Mutating a minibinder against a Rickettsieae SCO4402 family protein

The starting design was a 67-residue minibinder that laid two helices against an SCO4402 family protein from Rickettsieae. All structures and binding effects described here were computed, not measured.

Target sequence: MTTKFLLYPQLRMEVKGSFEDLADYDRQMKEWVDEQYPHPYSDSLTYYVINTLYDSCDLDKYKESNIGEILYDEDEAQQIYKFCKWFGDLIDSISLHTNETNSDYLNHPEWSKVYIGAKEMYELMDRNDKKYHFSEIANS

Starting binder: KLSREDREMQREIFREVRKALAELIEAGILTREEAYEFLRKLREAFFEGPKTVDESIEALREFVASR

Predicted complex (target, then binder):
């Protein structure tokens, strides 16, 4: 039996969703740059993805402390830590300033590595959700 | 838009609040669903509510008491 319970399964869902959003370049262009949706979606990178991965979950600094809370095992934690550390460094190198636009990020030469790597992180988490029998609801 | 200072404070607040919530869940005082509800409220209120660790822990105490 490999079932594992997490302390913050809903935060895990948000992390997985953040990687899904980062992996979807076409949707990023429509919602974050082209504003084909209402104004609130234009800030999804800063207010949803960055806030979730870093500000709420510390995925670039506390990989071991997230095991049992958001992440299932050391392999998952190490891979997500490596990606989030790299992605955070990239964001910093682009210089998150008040005048920077989402277009500046999506047009960066390294951005293809962002959505490819995010897809890999999403698939890792999805495989582990099946392996460990993920449940959003405790004791269900 | 969040400044670097605001983001660093939010990280510290979330770190300390998550530690407190873990203790409350293990003690059976809050469910995991209730703990997540508080985290969502804390995140949404950041621009309009508590801005220190102590203020955020006091808000958590009030949340627990309201249950």
């Amino acid at each position: 039996m490999t079932t594992k319970f997490l302390l913050y399964p809903q935060l895990r869902m948000e992390v997985k969703g953040s990687f899904e959003d980062l992996a979807d370049y076409d949707r990023q262009m429509k919602e974050w740059v082209d504003e084909q949706y209402p104004h609130p979606y234009s800030d999804s990178l800063t207010y949803y993805v960055i806030n979730t991965l870093y500000d709420s979950c510390d995925l670039d600094k506390y990989k071991e402390s997230n095991i049992g809370e958001i992440l299932y095992d050391e392999d998952e934690a190490q891979q997500i830590y490596k990606f989030c550390k790299w992605f955070g460094d990239l964001i910093d190198s682009i210089s998150l300033h008040t005048n920077e636009t989402n277009s500046d990020y999506l047009n960066h030469p390294e951005w293809s590595k962002v959505y490819i790597g995010a897809k890999e992180m999403y698939e890792l988490m999805d495989r582990n959700d099946k392996k460990y029998h993920f449940s959003e609801i405790a004791n269900s | 838009k969040l400044s670097r200072e605001d983001r660093e404070m939010q990280r510290e607040i979330f770190r300390e609040v998550r530690k407190a919530l873990a203790e409350l869940i293990e003690a059976g005082i809050l469910t995991r669903e209730e703990a997540y509800e508080f985290l969502r409220k804390l995140r949404e209120a950041f621009f309009e509510g508590p801005k220190t660790v102590d203020e955020s822990i006091e808000a958590l105490r009030e949340f627990v008491a309201s249950r």

The binder's first helix presented R7, R11, R15 and R18 to the target's acidic D55, D58, D60 and E69. Further along, binder L21 and I25 met the target loop carrying L7 and Y8. The second helix set R32, Y36, L39 and R43 against the target stretch from L6 to E14. Each variant was built on the baseline, the best design up to that point, and all mutations were in the binder.

The first variant was K1→H/F14→M/R18→K/R40→V. K1 made a backbone hydrogen bond with target Y47, F14 rested on target S56, R18 engaged target Y8, S56, N66 and E69, and R40 had no stable partner. The result was a predicted gain, and it became the baseline. M14 still lay on S56 and V40 stayed free, but H1 lost Y47 and K18 lost N66 and E69, so the contacts did not explain the improvement.

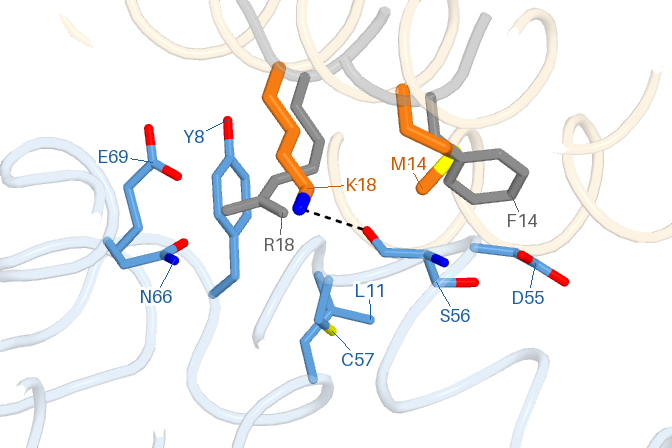
R18→K and F14→M near target Y8, S56, N66 and E69, with old side chains gray, new ones orange and target residues blue. The close-ups each come from a single predicted structure, whose polar contacts are dashed; the discussion ignores those that don't recur across predictions.

Next came R7→W/A22→M/R32→L/L39→G. R7 formed a salt bridge with target D55, and A22 grazed target L7 and Y8. R32 hydrogen-bonded to the target's L6 backbone and lay against L7 and A138, while L39 rested on target Y8 and L11. The predicted loss was large, with no reliable binding arrangement. Removing a charge pair, a hydrogen bond and a hydrophobic side chain together may have been too much.

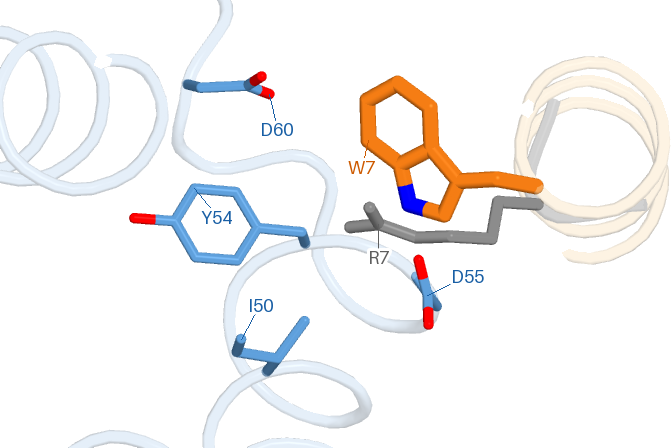
R7→W, overlaid on the earlier pose, near target Y54, D55 and D60.

In K18→R/Y36→R, the lysine had engaged target Y8 and the S56 backbone, while the tyrosine lay over target Q10 and L11 and hydrogen-bonded to E14. This variant came out far behind in the prediction and could not be placed with confidence. Since the starting design had accommodated R18, the likelier cause was losing Y36, whose ring and hydroxyl suited a partly nonpolar, partly charged patch.

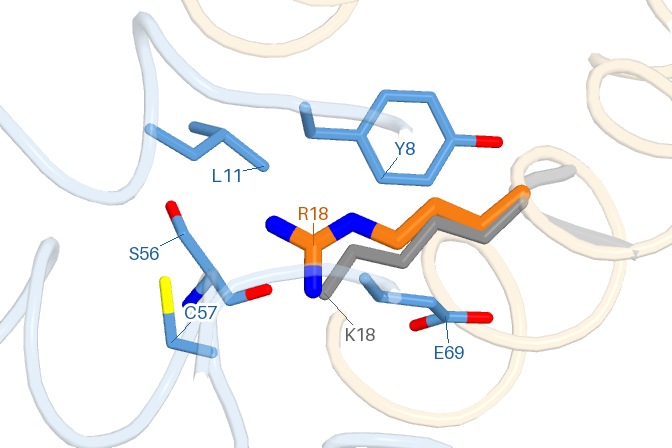
K18→R, overlaid on the earlier pose, near target Y8, S56 and E69.

R11→Y/I25→F put aromatic rings on the first helix. R11 lay along target Y54 and D55 and formed salt bridges with D58 and D60, and I25 touched target L7. The pair was predicted to weaken binding greatly, leaving the pose uncertain. Tyrosine cannot balance acidic charge, which may explain this, though the bulkier F25 could also have contributed.

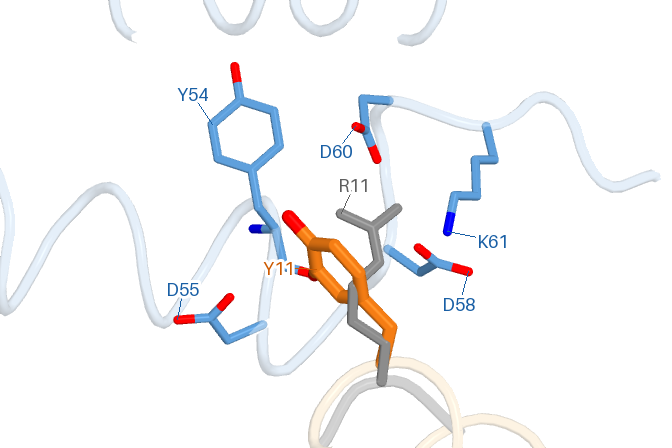
R11→Y among target Y54, D55, D58 and D60.

L2→V/E33→A altered a leucine with no lasting target contact and a glutamate that brushed target Q10, I137 and A138. Predicted binding was essentially unchanged, and the baseline stood. V2 remained free and A33 still skimmed Q10 and A138, suggesting that neither position contributed much.

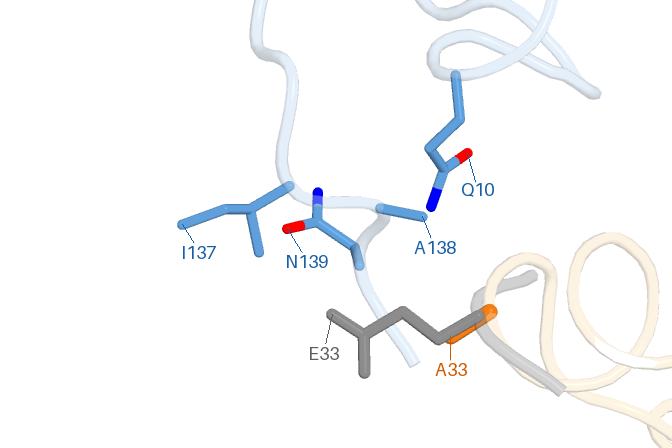
E33→A near target Q10, I137 and A138.

L2→T/M14→R changed the same free leucine, along with the methionine resting on target S56. It came out behind in the prediction. T2 found no partner, while R14 lay against target D55 and S56 and hydrogen-bonded to the D55 backbone. Those extra contacts did not explain the loss, though burying a charge where phenylalanine and methionine had sat may have carried a cost.

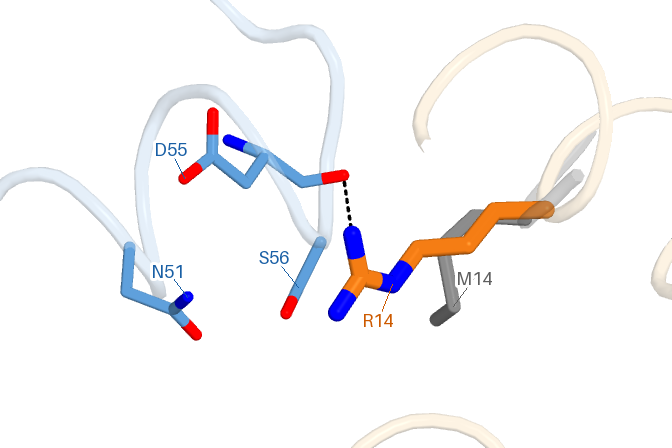
M14→R beside target N51, D55 and S56.

Before Q10→N/F47→I, binder Q10 lightly touched target N51 and D55, and F47 leaned on target Y47. The prediction stayed about level, and neither mutation was kept. N10 only grazed D55 and I47 only grazed Y47, so the aromatic contact at this edge seemed dispensable.

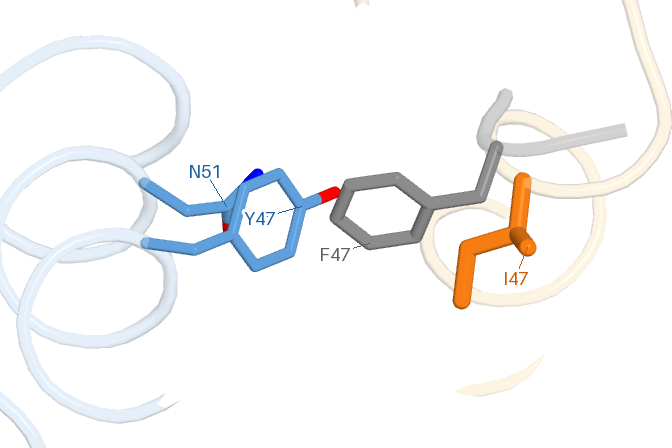
F47→I near target Y47 and N51.

K18→R/E33→A recombined earlier mutations, at the lysine engaging target Y8 and S56 and the glutamate brushing target Q10, I137 and A138. It came out ahead in the prediction and became the baseline. R18 kept the lysine's contacts and recovered the hydrogen bond to target N66 and the salt bridge to E69, while A33 made only glancing contact. Because E33→A had appeared in a neutral variant, the likelier source of the gain was arginine, whose broad guanidinium group can serve several partners at once.

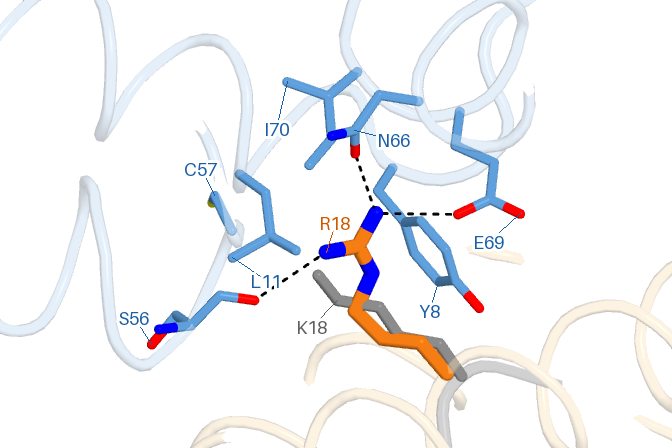
K18→R among target Y8, S56, N66 and E69.

R7→M/R15→K replaced the arginines paired with target D55 and D58, respectively. A large predicted loss followed. Neither new side chain held a stable contact, so the lost salt bridges were the probable cause. Lysine kept the positive charge at position 15 but did not keep the interaction.

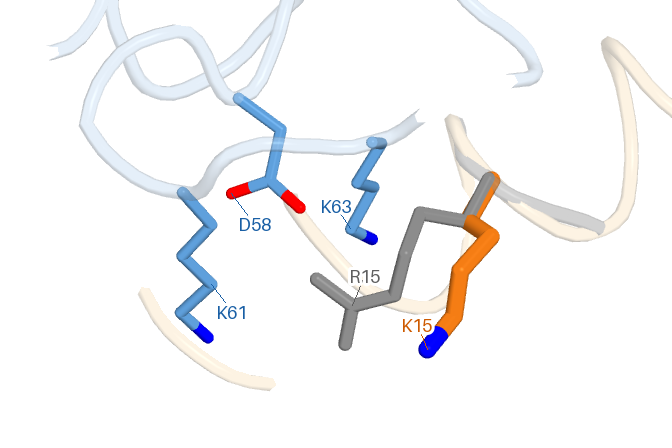
R15→K near target D58, K61 and K63.

In Q10→L/R32→P, binder Q10 had rested on target D55, and R32 had bonded to the target's L6 backbone while touching L7 and A138. This was predicted to weaken binding. L10 still met D55, but P32 retained only A138. Binder R15 also stopped lying against target D58, and L39 left target L11. Proline cannot donate the lost hydrogen bond, which may have loosened this end of the interface.

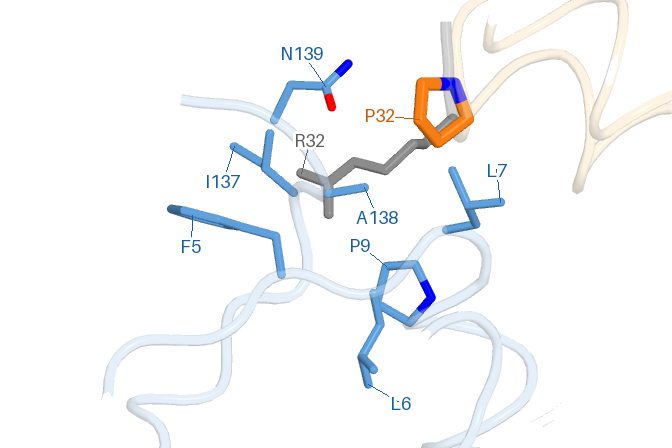
R32→P near target L6, L7 and A138.

E23→P/F47→N changed residues that had no persistent target contact in this baseline. The prediction showed a gain, and both mutations were carried forward. P23 touched nothing steadily and N47 only skimmed target Y47. Elsewhere, however, binder I25 gained target Y8, and R32 gained target N139 and S140. A small shift in how the helices sat could have been responsible, but neither mutation could be credited alone.

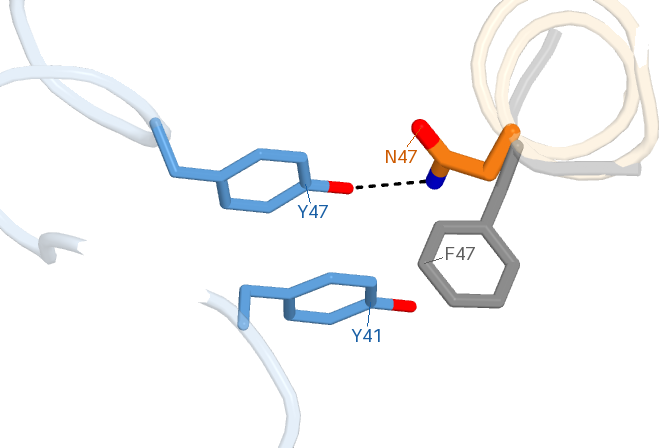
F47→N near target Y41 and Y47.

R18→V/T31→V/Y36→R/L39→I involved both helices. R18 linked target Y8, S56, N66 and E69, and T31 grazed target S140. Y36 covered target Q10, L11 and E14, and L39 met target Y8 and L11. The variant fell far behind in the prediction, without a dependable pose. Valine cannot reproduce arginine's polar network, and Y36→R had already appeared in a large loss, so several causes were plausible.

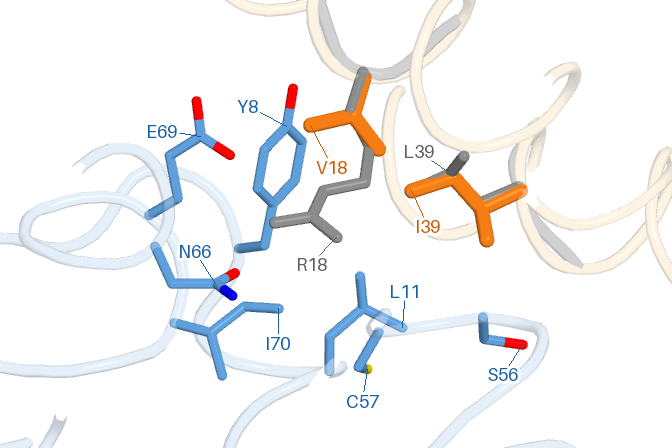
R18→V and L39→I, overlaid on the earlier pose, near target Y8, L11, N66 and E69.

With L21→V/R32→F, the leucine had lain on target Y8, and the arginine had bonded to the target's L6 backbone while touching L7, P9, N139 and S140. The outcome was a predicted loss. V21 kept Y8, but F32 held only L7. Binder A22 gained a backbone hydrogen bond with target Y8, while L39 lost target L11. As with proline, a side chain unable to donate a hydrogen bond seemed a poor substitute for R32.

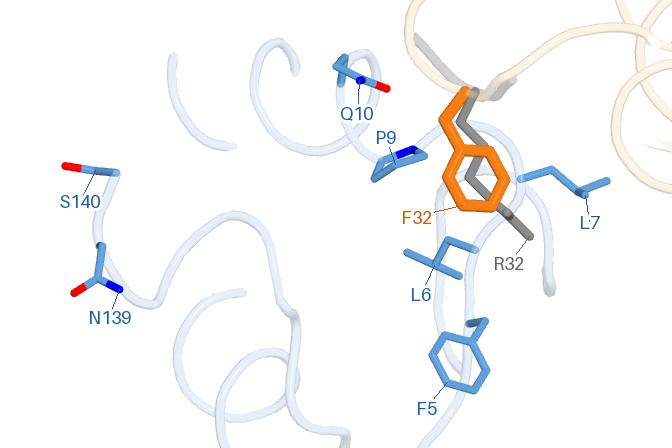
R32→F near target L6, L7, P9, N139 and S140.

I25→E/E26→R/R32→Y/R43→K came next. I25 rested on target L7 and Y8, E26 brushed L7, and R32 held the target's L6 backbone and nearby residues. R43 formed a salt bridge with target E14 and a hydrogen bond with S56. Binding was predicted to weaken sharply, and no convincing pose emerged. Placing a carboxylate against a hydrophobic patch probably hurt, as may replacing either arginine.

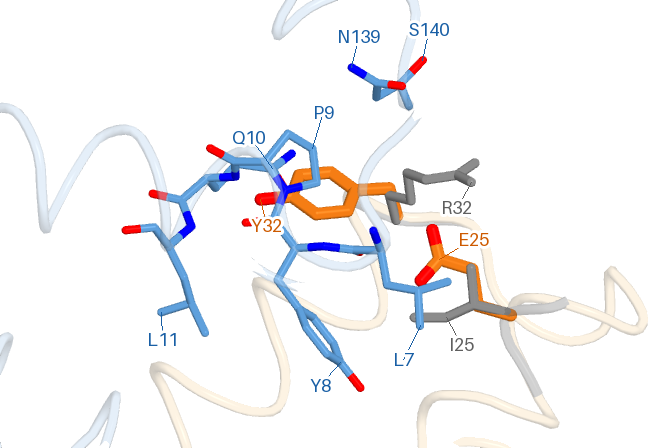
R32→Y and I25→E, overlaid on the earlier pose, near target L7, Y8, P9 and N139.

E8→K/L39→A changed a glutamate paired with target K61 and the leucine against target Y8 and L11. The predicted loss was again large, with the binder's placement unresolved. K8 would face a like charge and A39 would leave a hydrophobic gap, and either could have been responsible.

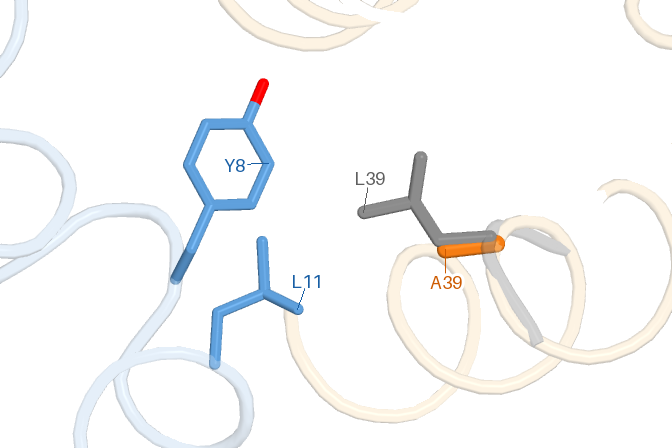
L39→A, overlaid on the earlier pose, beside target Y8 and L11.

R11→W/R15→N addressed the acidic patch. R11 hydrogen-bonded to the target's Y54 backbone and paired with D58 and D60, while R15 also paired with D58. Both sat near the positively charged target K61. The variant came out far behind in the prediction and had no trustworthy pose. Any relief of repulsion from K61 was apparently outweighed by losing the salt bridges.

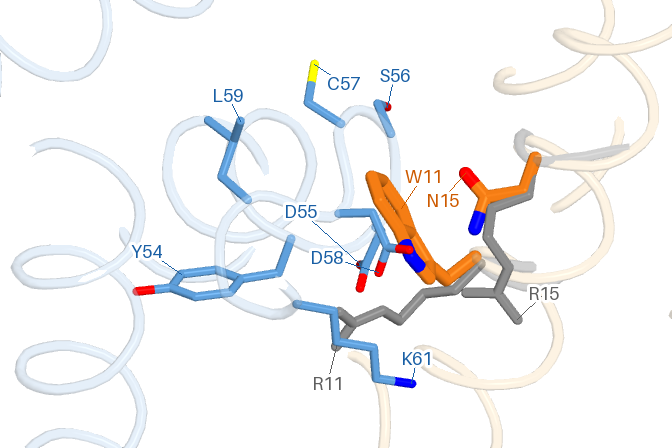
R11→W and R15→N, overlaid on the earlier pose, near target Y54, D55, D58 and K61.

In R7→H/A22→S/E26→P/N47→Q, R7 had paired with target D55. The others had only light contact, A22 with target L7 and Y8, E26 with L7, and N47 with target Y47. Predicted binding hardly moved, so the baseline remained. H7 hydrogen-bonded to D55, S22 did so with target Y8 and E69, and P26 and Q47 stayed peripheral. Binder R18 lost its backbone hydrogen bond with Y8, and R32 traded target P9 and N139 for A138. The new bonds may have offset what was lost.

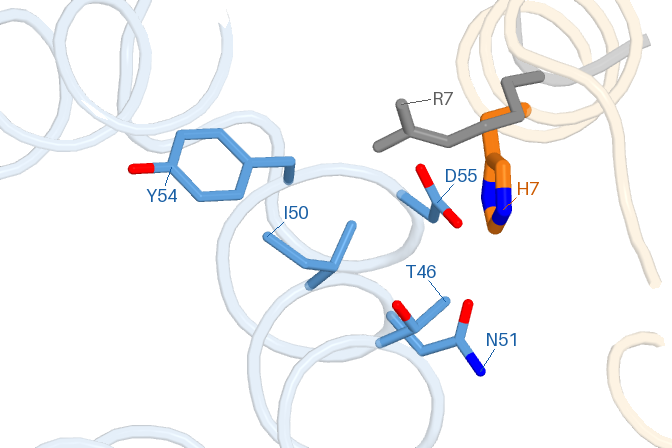
R7→H near target N51, Y54 and D55.

R11→Q/Y36→M replaced the arginine paired with target D58 and D60 and the tyrosine bonded to target E14. The prediction gave a large loss and no credible pose. Glutamine is polar but uncharged, and methionine lacks the ring and hydroxyl, so each probably preserved too little of the original chemistry.

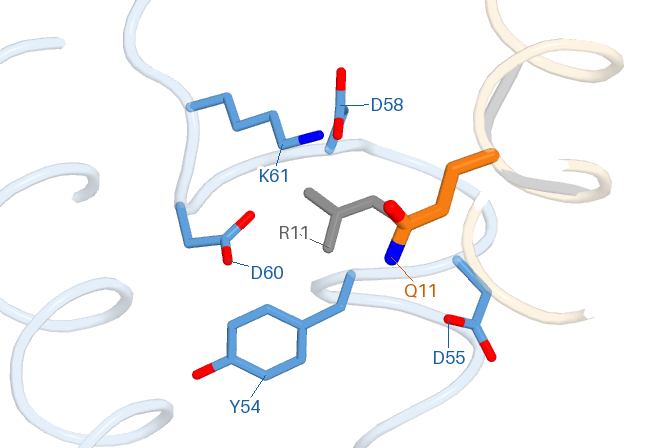
R11→Q, overlaid on the earlier pose, near target Y54, D58 and D60.

R11→K/A22→G/R43→K/N47→D changed the arginine at target D58 and D60 and the one linking target E14 and S56. It also changed A22, which skimmed target L7 and Y8, and N47, which skimmed target Y47. This was predicted to weaken binding severely, with the pose left in doubt. Both lysines preserved charge, hinting that arginine's reach and hydrogen bonding mattered, although glycine could also have destabilized the helix.

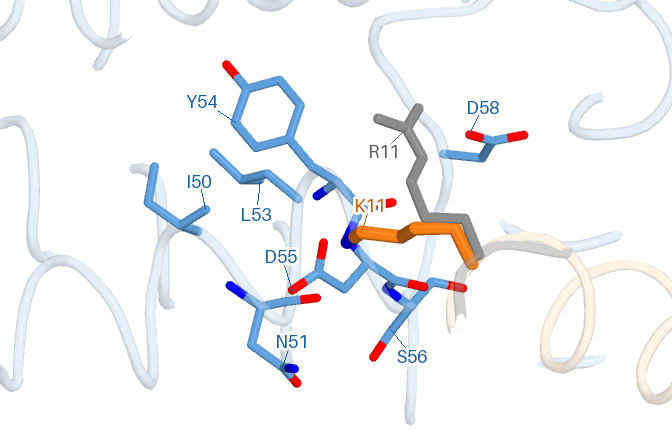
R11→K, overlaid on the earlier pose, near target Y54, D55 and D58.

The best design was therefore the baseline established by E23→P/F47→N. It differed from the start by K1→H/F14→M/E23→P/E33→A/R40→V/F47→N, with R18 restored. It came out far ahead of the start in the prediction, with a confidently modelled interface.

Final binder: HLSREDREMQREIMREVRKALAPLIEAGILTRAEAYEFLVKLREAFNEGPKTVDESIEALREFVASR

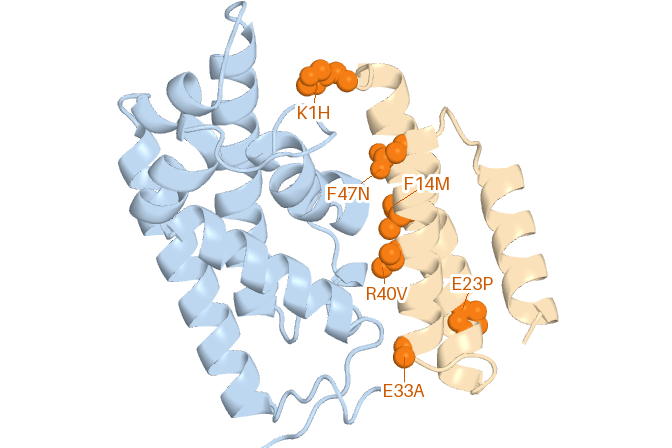
The final complex, with the target pale blue, the binder pale orange and side chains that differ from the start as orange spheres.

Because mutations always came in groups, preferences at single positions remain inferences. The predictions favor arginine at binder positions 11 and 15 for the acidic patch around target D58 and D60, at 18 for target S56, N66 and E69, at 32 for the target's L6 backbone, and at 43 for target E14 and S56. Position 7 appears to need a polar partner for target D55, either arginine or possibly histidine, and E8 complements target K61.

They also favor hydrophobic L21, I25 and L39 around target L7, Y8 and L11, tyrosine at 36 to cover L11 and bond to E14, and an uncharged residue such as methionine at 14. Binder positions 2, 10, 33 and 47 appear more tolerant. The changes to avoid, by these predictions, are replacing R11, R32 or Y36, shrinking L39, putting charge on the hydrophobic patch, and assuming that lysine can stand in for arginine.